# Substitutions in an antibody Fv against Mediator subunit 20

An arginine, flanked by lysines on a helix near the end of the chain, marks this site on Mediator of RNA polymerase II transcription subunit 20 (mdt-20) from Caenorhabditis briggsae. All structures and outcomes here are computed, and none has been measured.

Target: MGVSWVFEAEQTAKSVERILEGIGAELMGQFQVDVIPYNPATPSTDYATNIVMHHSKCPQSTFSICPKTDFRVSPKAVCDRGFDLILGKLAGGLVIDNAGKIEINGNEYNIHSDWTVRVGTATQGTTVKGVVVEVEYDPTVIIVQCREMMAEFIKQVFNKYHETQPEIFKITEKPERYSTLDTMWQYLQIAAKLRKKT

Starting Fv: VH: EVQLVQSGAEVKKPGATVKISCKVSGYTFTDYYMNWVQQAPGKGLEWMGWVDPEDGETDVAEKFQGRVTITADTSTDTAYMELSSLRSEDTAVYYCATGRDYWGDYFDYWGQGTTVTVSS VL: DIQMTQSPSSLSASVGDRVTITCKASQSISSYVDWYQQKPGKAPKLLIYAASSLQSGVPSRFSGSGSGTDFTFTISSLQPEDIATYYCQQSYSTPYTFGGGTKVEIK

Predicted starting complex, target first:
């Protein structure tokens, strides 16, 4: 698990995959990310919307982020998959919003052992909302050690997207170690924008 | 405490341009969209568009496309809405509005409104 | 674009009455409906978000319900300070659209 840079691509998933294949990327398999809103069941000041997320590369983990507060201090949790069952049984608490769910499905590629690139199509129900790309540099969890190199990689491969770094890369108060929750936060921000598109 | 403070009332002639400012305090300006809402005298509310202050991306309702420019200046934490080729039917109160929720786009904070009068 | 049909356009009621306002969306929008109160000369104020969630500091006499296409806003016991125009808005997808509003008056 390394540092990831997640962005929305303007090209189709097939076009992005052709770029990767053209530079010799090896297809490693499929991946999935889902982004599932849970809303308060009744009027209450005790509960707020929670976004529950999963990444297929972390199959035993459930991620939860409350989007209503400042993301720097937002309640965040990493739980085992039993958490999903508990959420479904909270009477009078939170109710799943299946209609608001965003699913990102696609393929994972490896480049020179150190780079993993995931290319997925985001859907809401049957509606295609966009294309999401995750670039992971596997050898480190320290952002300052790799962010300029990741920008150069994205520039060389896609000739675009490298000029807008993820917000998580800009935060000077960030703990010294990058975690999967930081990747999921990037997916949350992109999914929130994609959901709002017509 | 969150505050959205808008620029003052404007009187304009048909064909002119108006630019309204919305200065933000009390939250991180780049975290949430800034929206603009029009309300003609005695009429309901109409969403005009939003800007994402982080990257300058916008979405503008079709009714206003070609005449509205929505921008953000992160150095001053100020959003702007510029409406060109003004007509008498553009006489309205204009609001900026935002919410502190990444997922929902409901507006729990509003500016005080800016009255624009377009008259011959 | 998603149309929000709000009714009634106006109503008069006595203090203490139960007031009900409805909005109908032209397509399913799950629970992405918000309700605003606007008093003359003032900016709108959020009362209810996500169809049924009460905004902080809003009195409990205000409530909302619904999912899909049909949404209801209720004032359980009308107070003199509740004289205002009420709007629903869908926040499911852009362009975000408002209902036509309901003017509430005291008899």
């Amino acid at each position: 698990m390394g540092v990831s840079w997640v962005f929305e691509a303007e090209q189709t998933a097939k076009s992005v995959e052709r770029i990767l294949e053209g530079i010799g990327a090896e297809l490693m398999g499929q991946f999935q990310v889902d982004v599932i809103p849970y809303n308060p069941a009744t009027p209450s000041t005790d509960y707020a919307t929670n976004i529950v997320m999963h990444h297929s590369k972390c199959p035993q983990s459930t991620f939860s982020i409350c989007p209503k507060t400042d993301f720097r201090v937002s309640p965040k949790a990493v739980c085992d998959r039993g958490f999903d069952l508990i959420l479904g049984k909270l009477a009078g608490g939170l109710v799943i919003d299946n209609a608001g769910k965003i699913e990102i499905n696609g393929n994972e590629y490896n480049i020179h052992s150190d780079w993993t690139v995931r290319v997925g199509t985001a859907t809401q129900g049957t509606t295609v909302k966009g294309v999401v790309v995750e670039v992971e540099y596997d050898p480190t969890v320290i952002i300052v050690q790799c962010r300029e190199m990741m920008a150069e990689f994205i520039k060389q491969v896609f000739n675009k997207y490298h000029e807008t770094q993820p917000e998580i890369f800009k935060i000077t108060e960030k703990p010294e170690r990058y975690s999967t929750l930081d990747t999921m936060w990037q997916y949350l921000q992109i999914a929130a924008k994609l959901r709002k598109k017509t | 405490e969150v505050q959205l403070v808008q620029s003052g009332a404007e009187v304009k002639k048909p064909g002119a341009t108006v630019k309204i400012s919305c200065k933000v305090s009390g939250y991180t300006f780049t975290d949430y969209y800034m929206n603009w809402v029009q309300q003609a005298p005695g009429k309901g509310l109409e969403w005009m568009g939003w800007v994402d202050p982080e990257d300058g991306e916008t979405d503008v309702a079709e009714k206003f496309q070609g005449r509205v420019t929505i921008t953000a200046d992160t150095s001053t934490d100020t959003a702007y809405m510029e409406l060109s080729s003004l007509r008498s039917e553009d006489t309205a109160v204009y609001y900026c509005a935002t919410g502190r929720d990444y997922w929902g786009d409901y507006f729990d904070y509003w500016g005080q409104g800016t009255t624009v009068t377009v008259s011959s | 674009d998603i149309q929000m049909t709000q009714s009634p356009s106006s109503l008069s009621a006595s203090v203490g009455d139960r007031v009900t306002i409805t909005c109908k969306a032209s397509q399913s929008i799950s629970s992405y409906v918000d309700w605003y109160q606007q008093k003359p000369g003032k900016a709108p104020k959020l009362l209810i978000y996500a169809a049924s969630s009460l905004q902080s500091g809003v009195p409990s006499r205000f409530s909302g319900s619904g999912s899909g296409t049909d949404f209801t806003f209720t004032i359980s016991s009308l107070q003199p300070e509740d004289i205002a125009t009420y709007y629903c808005q869908q926040s499911y997808s852009t362009p975000y659209t408002f209902g036509g509003g309901t003017k509430v008056e005291i008899k």

Numbering runs sequentially along each chain. Antibody residues are marked heavy or light, and all others belong to the target.

That arginine is R195. At the start, heavy W103 lies against it and a nonpolar patch that includes V35, P37 and I51, while heavy D52, D55 and E57 form salt bridges with target K193. Each candidate is built on, and compared with, the best design so far, called the incumbent.

## Heavy T98R/D105E

This pair is predicted to be neutral, so the starting design stays. In CDR-H3, heavy D105 rests against target K196, and the longer glutamate forms a salt bridge with it. Heavy position 98 has no lasting contact either way. The pose shifts and heavy Y33 leaves target K193, which may offset the new bridge.

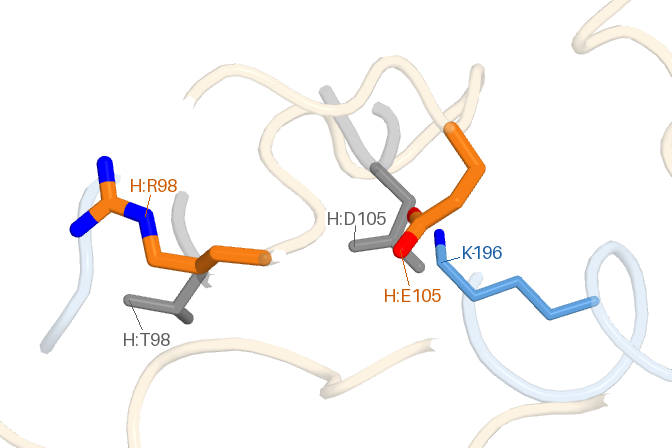
Heavy D105E and T98R with target K196, showing old side chains in gray, new ones in orange and the target in blue. These views use one predicted model apiece and draw its polar contacts as dashes; the description keeps to bonds found in a majority of the models.

## Heavy G99D and light Y92W

Computed binding goes up, making this the incumbent. In CDR-L3, light W92 trades the tyrosine's hydrogen bond to target Q124 for broader contact with A99, G100 and Q124. In CDR-H3, heavy D99 grazes target K196, which the glycine did not reach, and heavy D105 gains a salt bridge to that lysine. Either the larger ring or the added charge could be responsible.

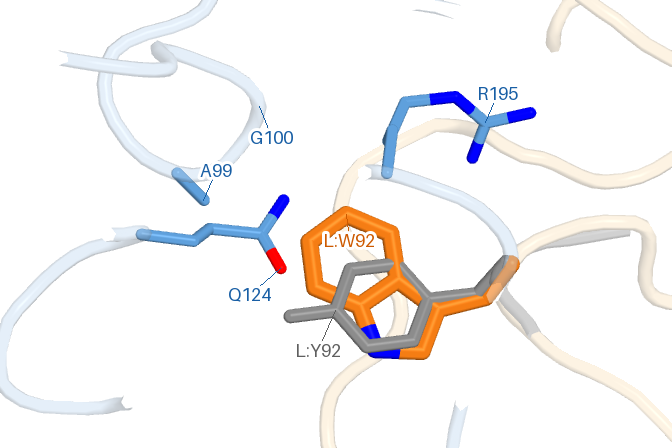
Light Y92W with target A99, G100, Q124 and R195.

## Heavy G104S and light A50Y/W92Y

This candidate is predicted to bind more weakly and is set aside. Light Y50 gives CDR-L2 new contacts with target N39 and T49, light Y92 recovers its hydrogen bond to target Q124, and heavy S104 remains as peripheral as the glycine. However, heavy Y33, D52 and D55 lose their interactions with target K193, a plausible cost.

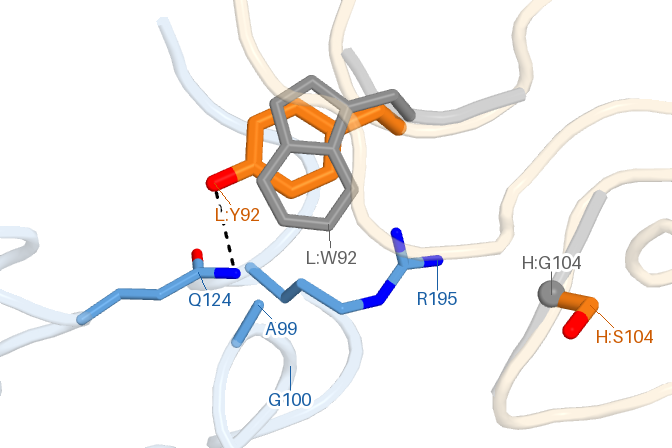
Light W92Y and heavy G104S with target A99, G100, Q124 and R195.

## Light W92Y/S93D

The modelled interaction gets much weaker, and the incumbent stays. Previously, light W92 covered target A99, G100 and Q124, while light S93 only brushed target K196. The new complex cannot be placed reliably, so contacts offer no explanation.

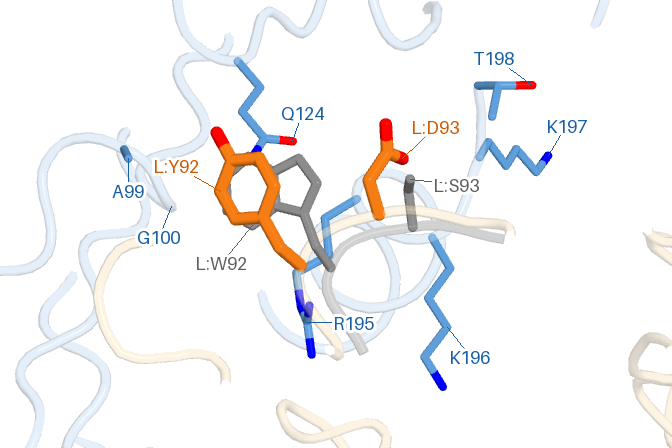
Light W92Y/S93D with target A99, G100, Q124 and R195 through T198.

## Heavy E54R and light A50Y/W92Y/S93D

Computed binding drops sharply, and nothing is kept. In CDR-H2, reversing the charge of heavy E54 replaces its salt bridge to target K170 with a contact to E167. Light Y50 meets target N39, but light Y92 and D93 only skim the surface. The pose shifts and heavy Y33 leaves target K193. No single substitution can be blamed.

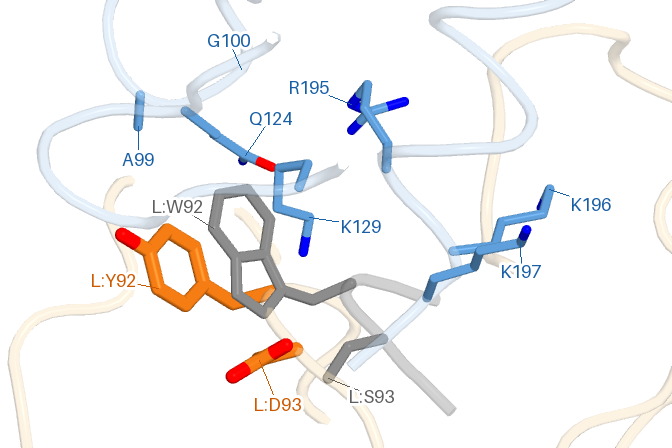
Light W92Y/S93D with target A99, Q124, K129, R195 and K197.

## Heavy D105E and light W92Y/S93D

These substitutions are predicted to be strongly deleterious and are discarded. No dependable pose shows whether heavy E105 retains the salt bridge to target K196. All three candidates carrying light W92Y/S93D fare badly on this incumbent, suggesting that the pair suits it poorly.

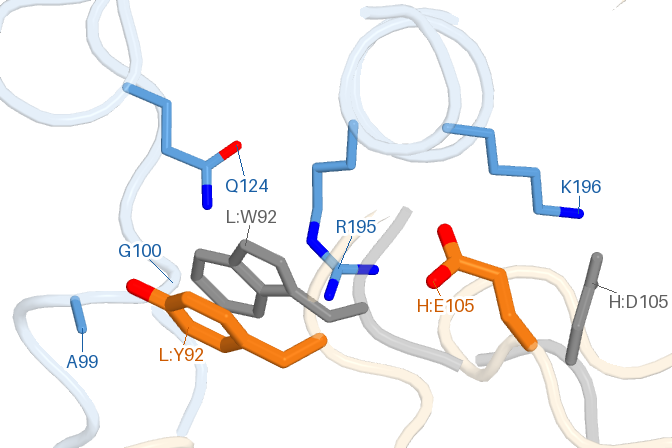
Light W92Y and heavy D105E with target A99, G100, Q124, R195 and K196.

## Heavy T98R/D101P/G104S and light W92Y

This candidate is predicted to bind far more tightly and becomes the incumbent. The new heavy side chains touch little: heavy R98 has no stable partner, heavy P101 gives up the aspartate's contacts with target P67 and K68, and heavy S104 grazes target T49 and R195.

Instead, the pose changes. Heavy W50 and D59 gain hydrogen bonds to the target backbone at K196 and T198, and light Y92 gains one at target A99. Proline restricts backbone geometry and may reshape CDR-H3, but its contribution is not isolated.

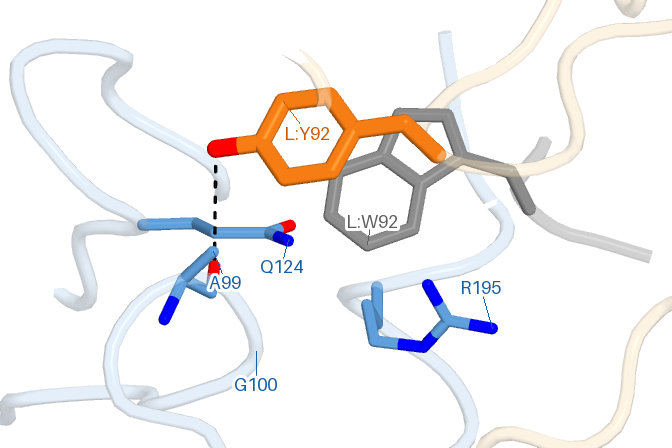
Light W92Y with target A99, G100, Q124 and R195.

## Light T94Q

Computed binding goes down, so the threonine stays. Light T94 hydrogen-bonds to the backbone of target K196 and to both the backbone and side chain of T198. Glutamine keeps the K196 bond but loses T198, and hydrogen bonds from light Y92 and Y96 also disappear. A short hydroxyl side chain probably fits better this close to the target's tail.

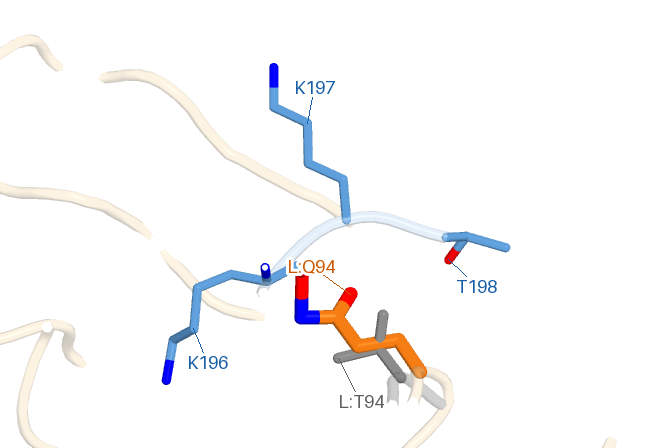
Light T94Q with target K196, K197 and T198.

## Heavy V60Y/Y106W and light S93D

Predicted binding is essentially unchanged, as is the incumbent. None of the replaced residues had a steady contact. Heavy W106 now leans on target Y47 and light D93 forms a salt bridge with target K129, while heavy Y60, in the framework, remains unengaged. Extra contacts do not guarantee a better design.

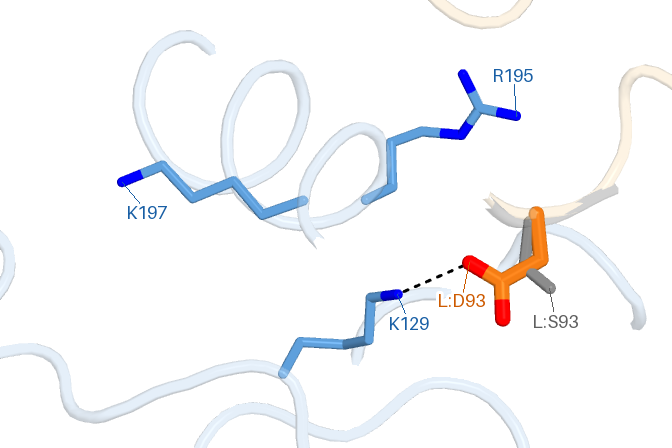
Light S93D with target K129, R195 and K197.

## Heavy E54R/Y106W/Y109P

The modelled interaction gets slightly stronger, and all three substitutions are carried forward. None of these positions engaged the target in the previous incumbent. Now heavy W106 lies against target Y47 and heavy R54 just reaches target Q189, while heavy P109 has no partner. The backbone of heavy R100 also gains a hydrogen bond to target K196. That bond or the aromatic contact may explain the small gain.

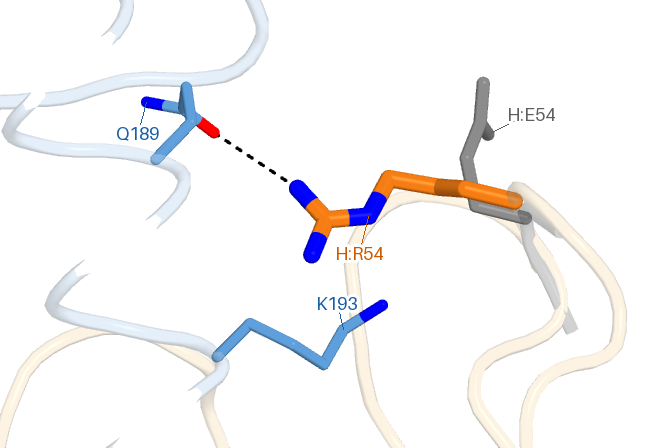
Heavy E54R with target Q189 and K193.

## Heavy V60Y/P101Y and light S93D

This set is predicted to be mildly deleterious and is dropped. Light D93 pairs with target K129, and heavy Y60 brushes target T198. Heavy Y101, like the proline, only skims the helix around target A192. Losing proline's rigidity may matter, although the contacts do not settle it.

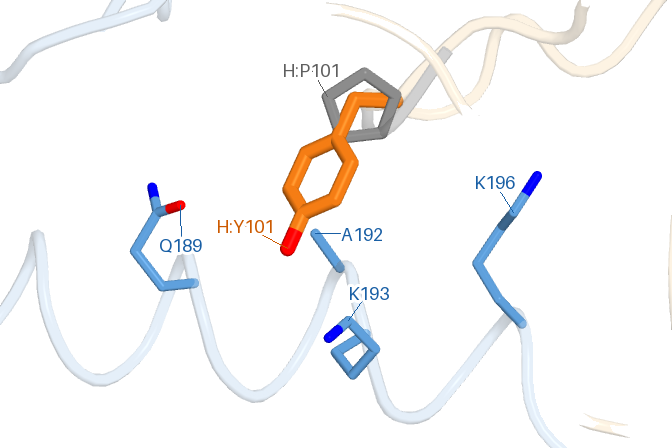
Heavy P101Y with target Q189, A192, K193 and K196.

## Heavy W103L

Computed binding falls steeply, and the tryptophan stays. Its rings contact target V35, P37, I51, G100, L188, A191, A192 and R195, and it hydrogen-bonds to the G100 backbone. Leucine retains only P37 and R195, and heavy D105 loses its salt bridge to target R195. A nonpolar side chain apparently needs breadth to serve here.

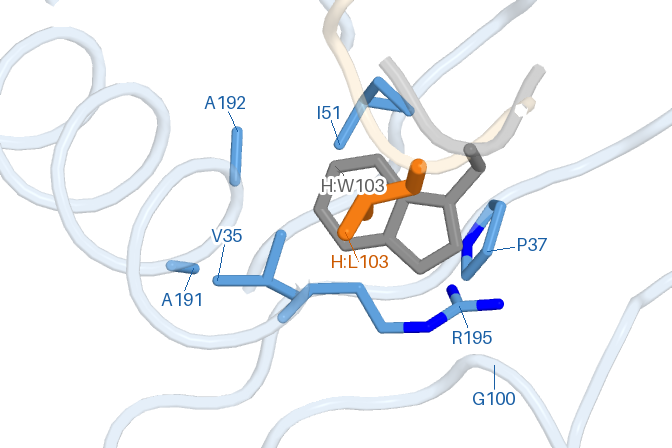
Heavy W103L with target V35, P37, I51, G100, A191, A192 and R195.

## Heavy V60Y and light S93D

The modelled interaction holds level, leaving the incumbent in place. Heavy position 60 stays clear of the target, while light D93 adds the salt bridge to target K129 that serine lacked. Such a bridge may barely repay the cost of stripping water from both charges.

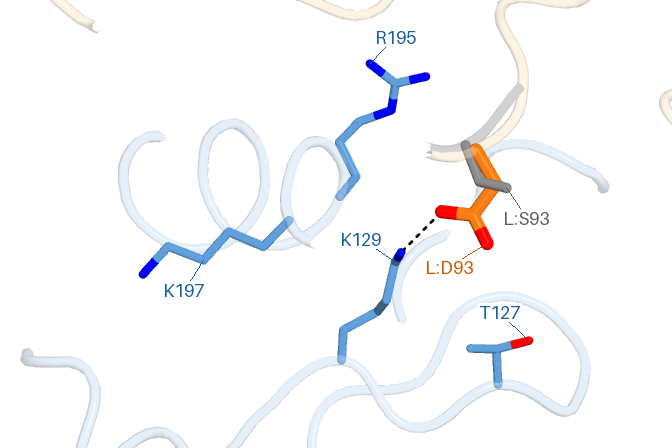
Light S93D with target T127, K129, R195 and K197.

## Heavy V60Y/P109Y and light S93D

The combination is predicted to be neutral and is not adopted. Light D93 again pairs with target K129, and heavy R100 loses its backbone bond to target K196. Neither residue at heavy position 109 holds a contact. The preceding candidate differs only there and fares alike, so that proline probably contributes little.

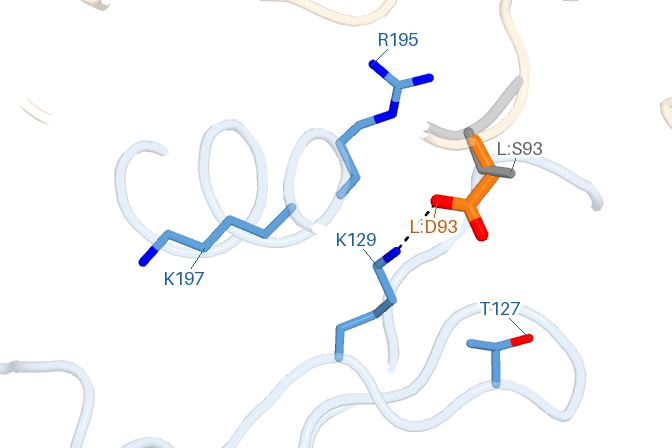
Light S93D with target T127, K129, R195 and K197.

## Heavy W103E

Much weaker binding is predicted, and the incumbent stands. Glutamate hydrogen-bonds to target T49 but abandons the nonpolar patch. Heavy D105 also loses its bridge to target R195, and heavy W106 leaves target Y47. Since leucine fares badly too, the missing indole is a likelier explanation than charge alone.

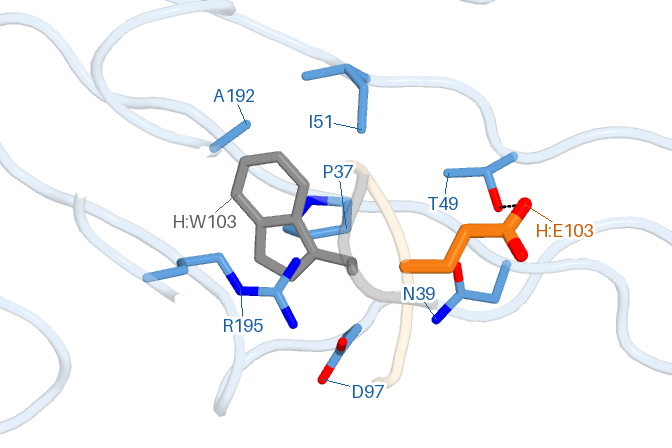
Heavy W103E with target P37, T49, I51, A192 and R195.

## The resulting design and what the target wants

The best design carries heavy E54R/T98R/G99D/D101P/G104S/Y106W/Y109P with the original light chain. It is predicted to bind far more tightly than the starting Fv.

Final Fv: VH: EVQLVQSGAEVKKPGATVKISCKVSGYTFTDYYMNWVQQAPGKGLEWMGWVDPRDGETDVAEKFQGRVTITADTSTDTAYMELSSLRSEDTAVYYCARDRPYWSDWFDPWGQGTTVTVSS VL: DIQMTQSPSSLSASVGDRVTITCKASQSISSYVDWYQQKPGKAPKLLIYAASSLQSGVPSRFSGSGSGTDFTFTISSLQPEDIATYYCQQSYSTPYTFGGGTKVEIK

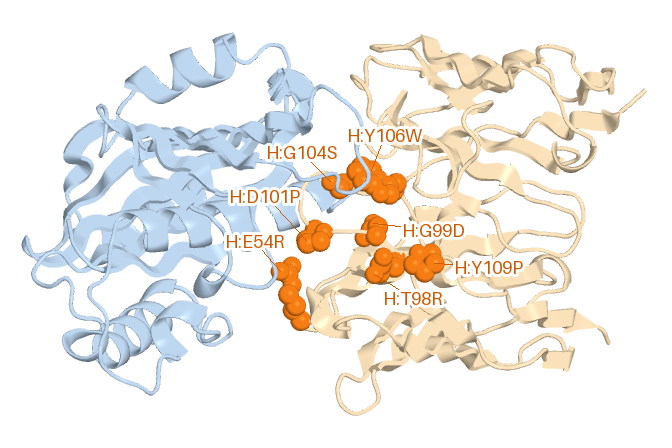
The final complex, with the target pale blue, the antibody pale orange and side chains that differ from the start as orange spheres.

The predictions favor tryptophan at heavy 103, spanning the nonpolar patch beside target R195, and a compact threonine at light 94, hydrogen-bonding to the target's tail. Single substitutions support both preferences.

The favored design also meets the basic helix with acidic side chains: heavy D52, D55 and E57 at target K193, heavy D99 at target K196, and heavy D105 at target R195 and K196. Aromatic residues surround these, with heavy W50 along the tail, heavy W106 on target Y47 and light Y92 beside target A99. Heavy P101 belongs to the largest predicted gain, though only as part of a group.

The predictions argue against a smaller or acidic residue at heavy 103 and against glutamine at light 94. They give no reason to add light D93, which accompanies large losses in the earlier pose and no gain in the later one, despite its salt bridge.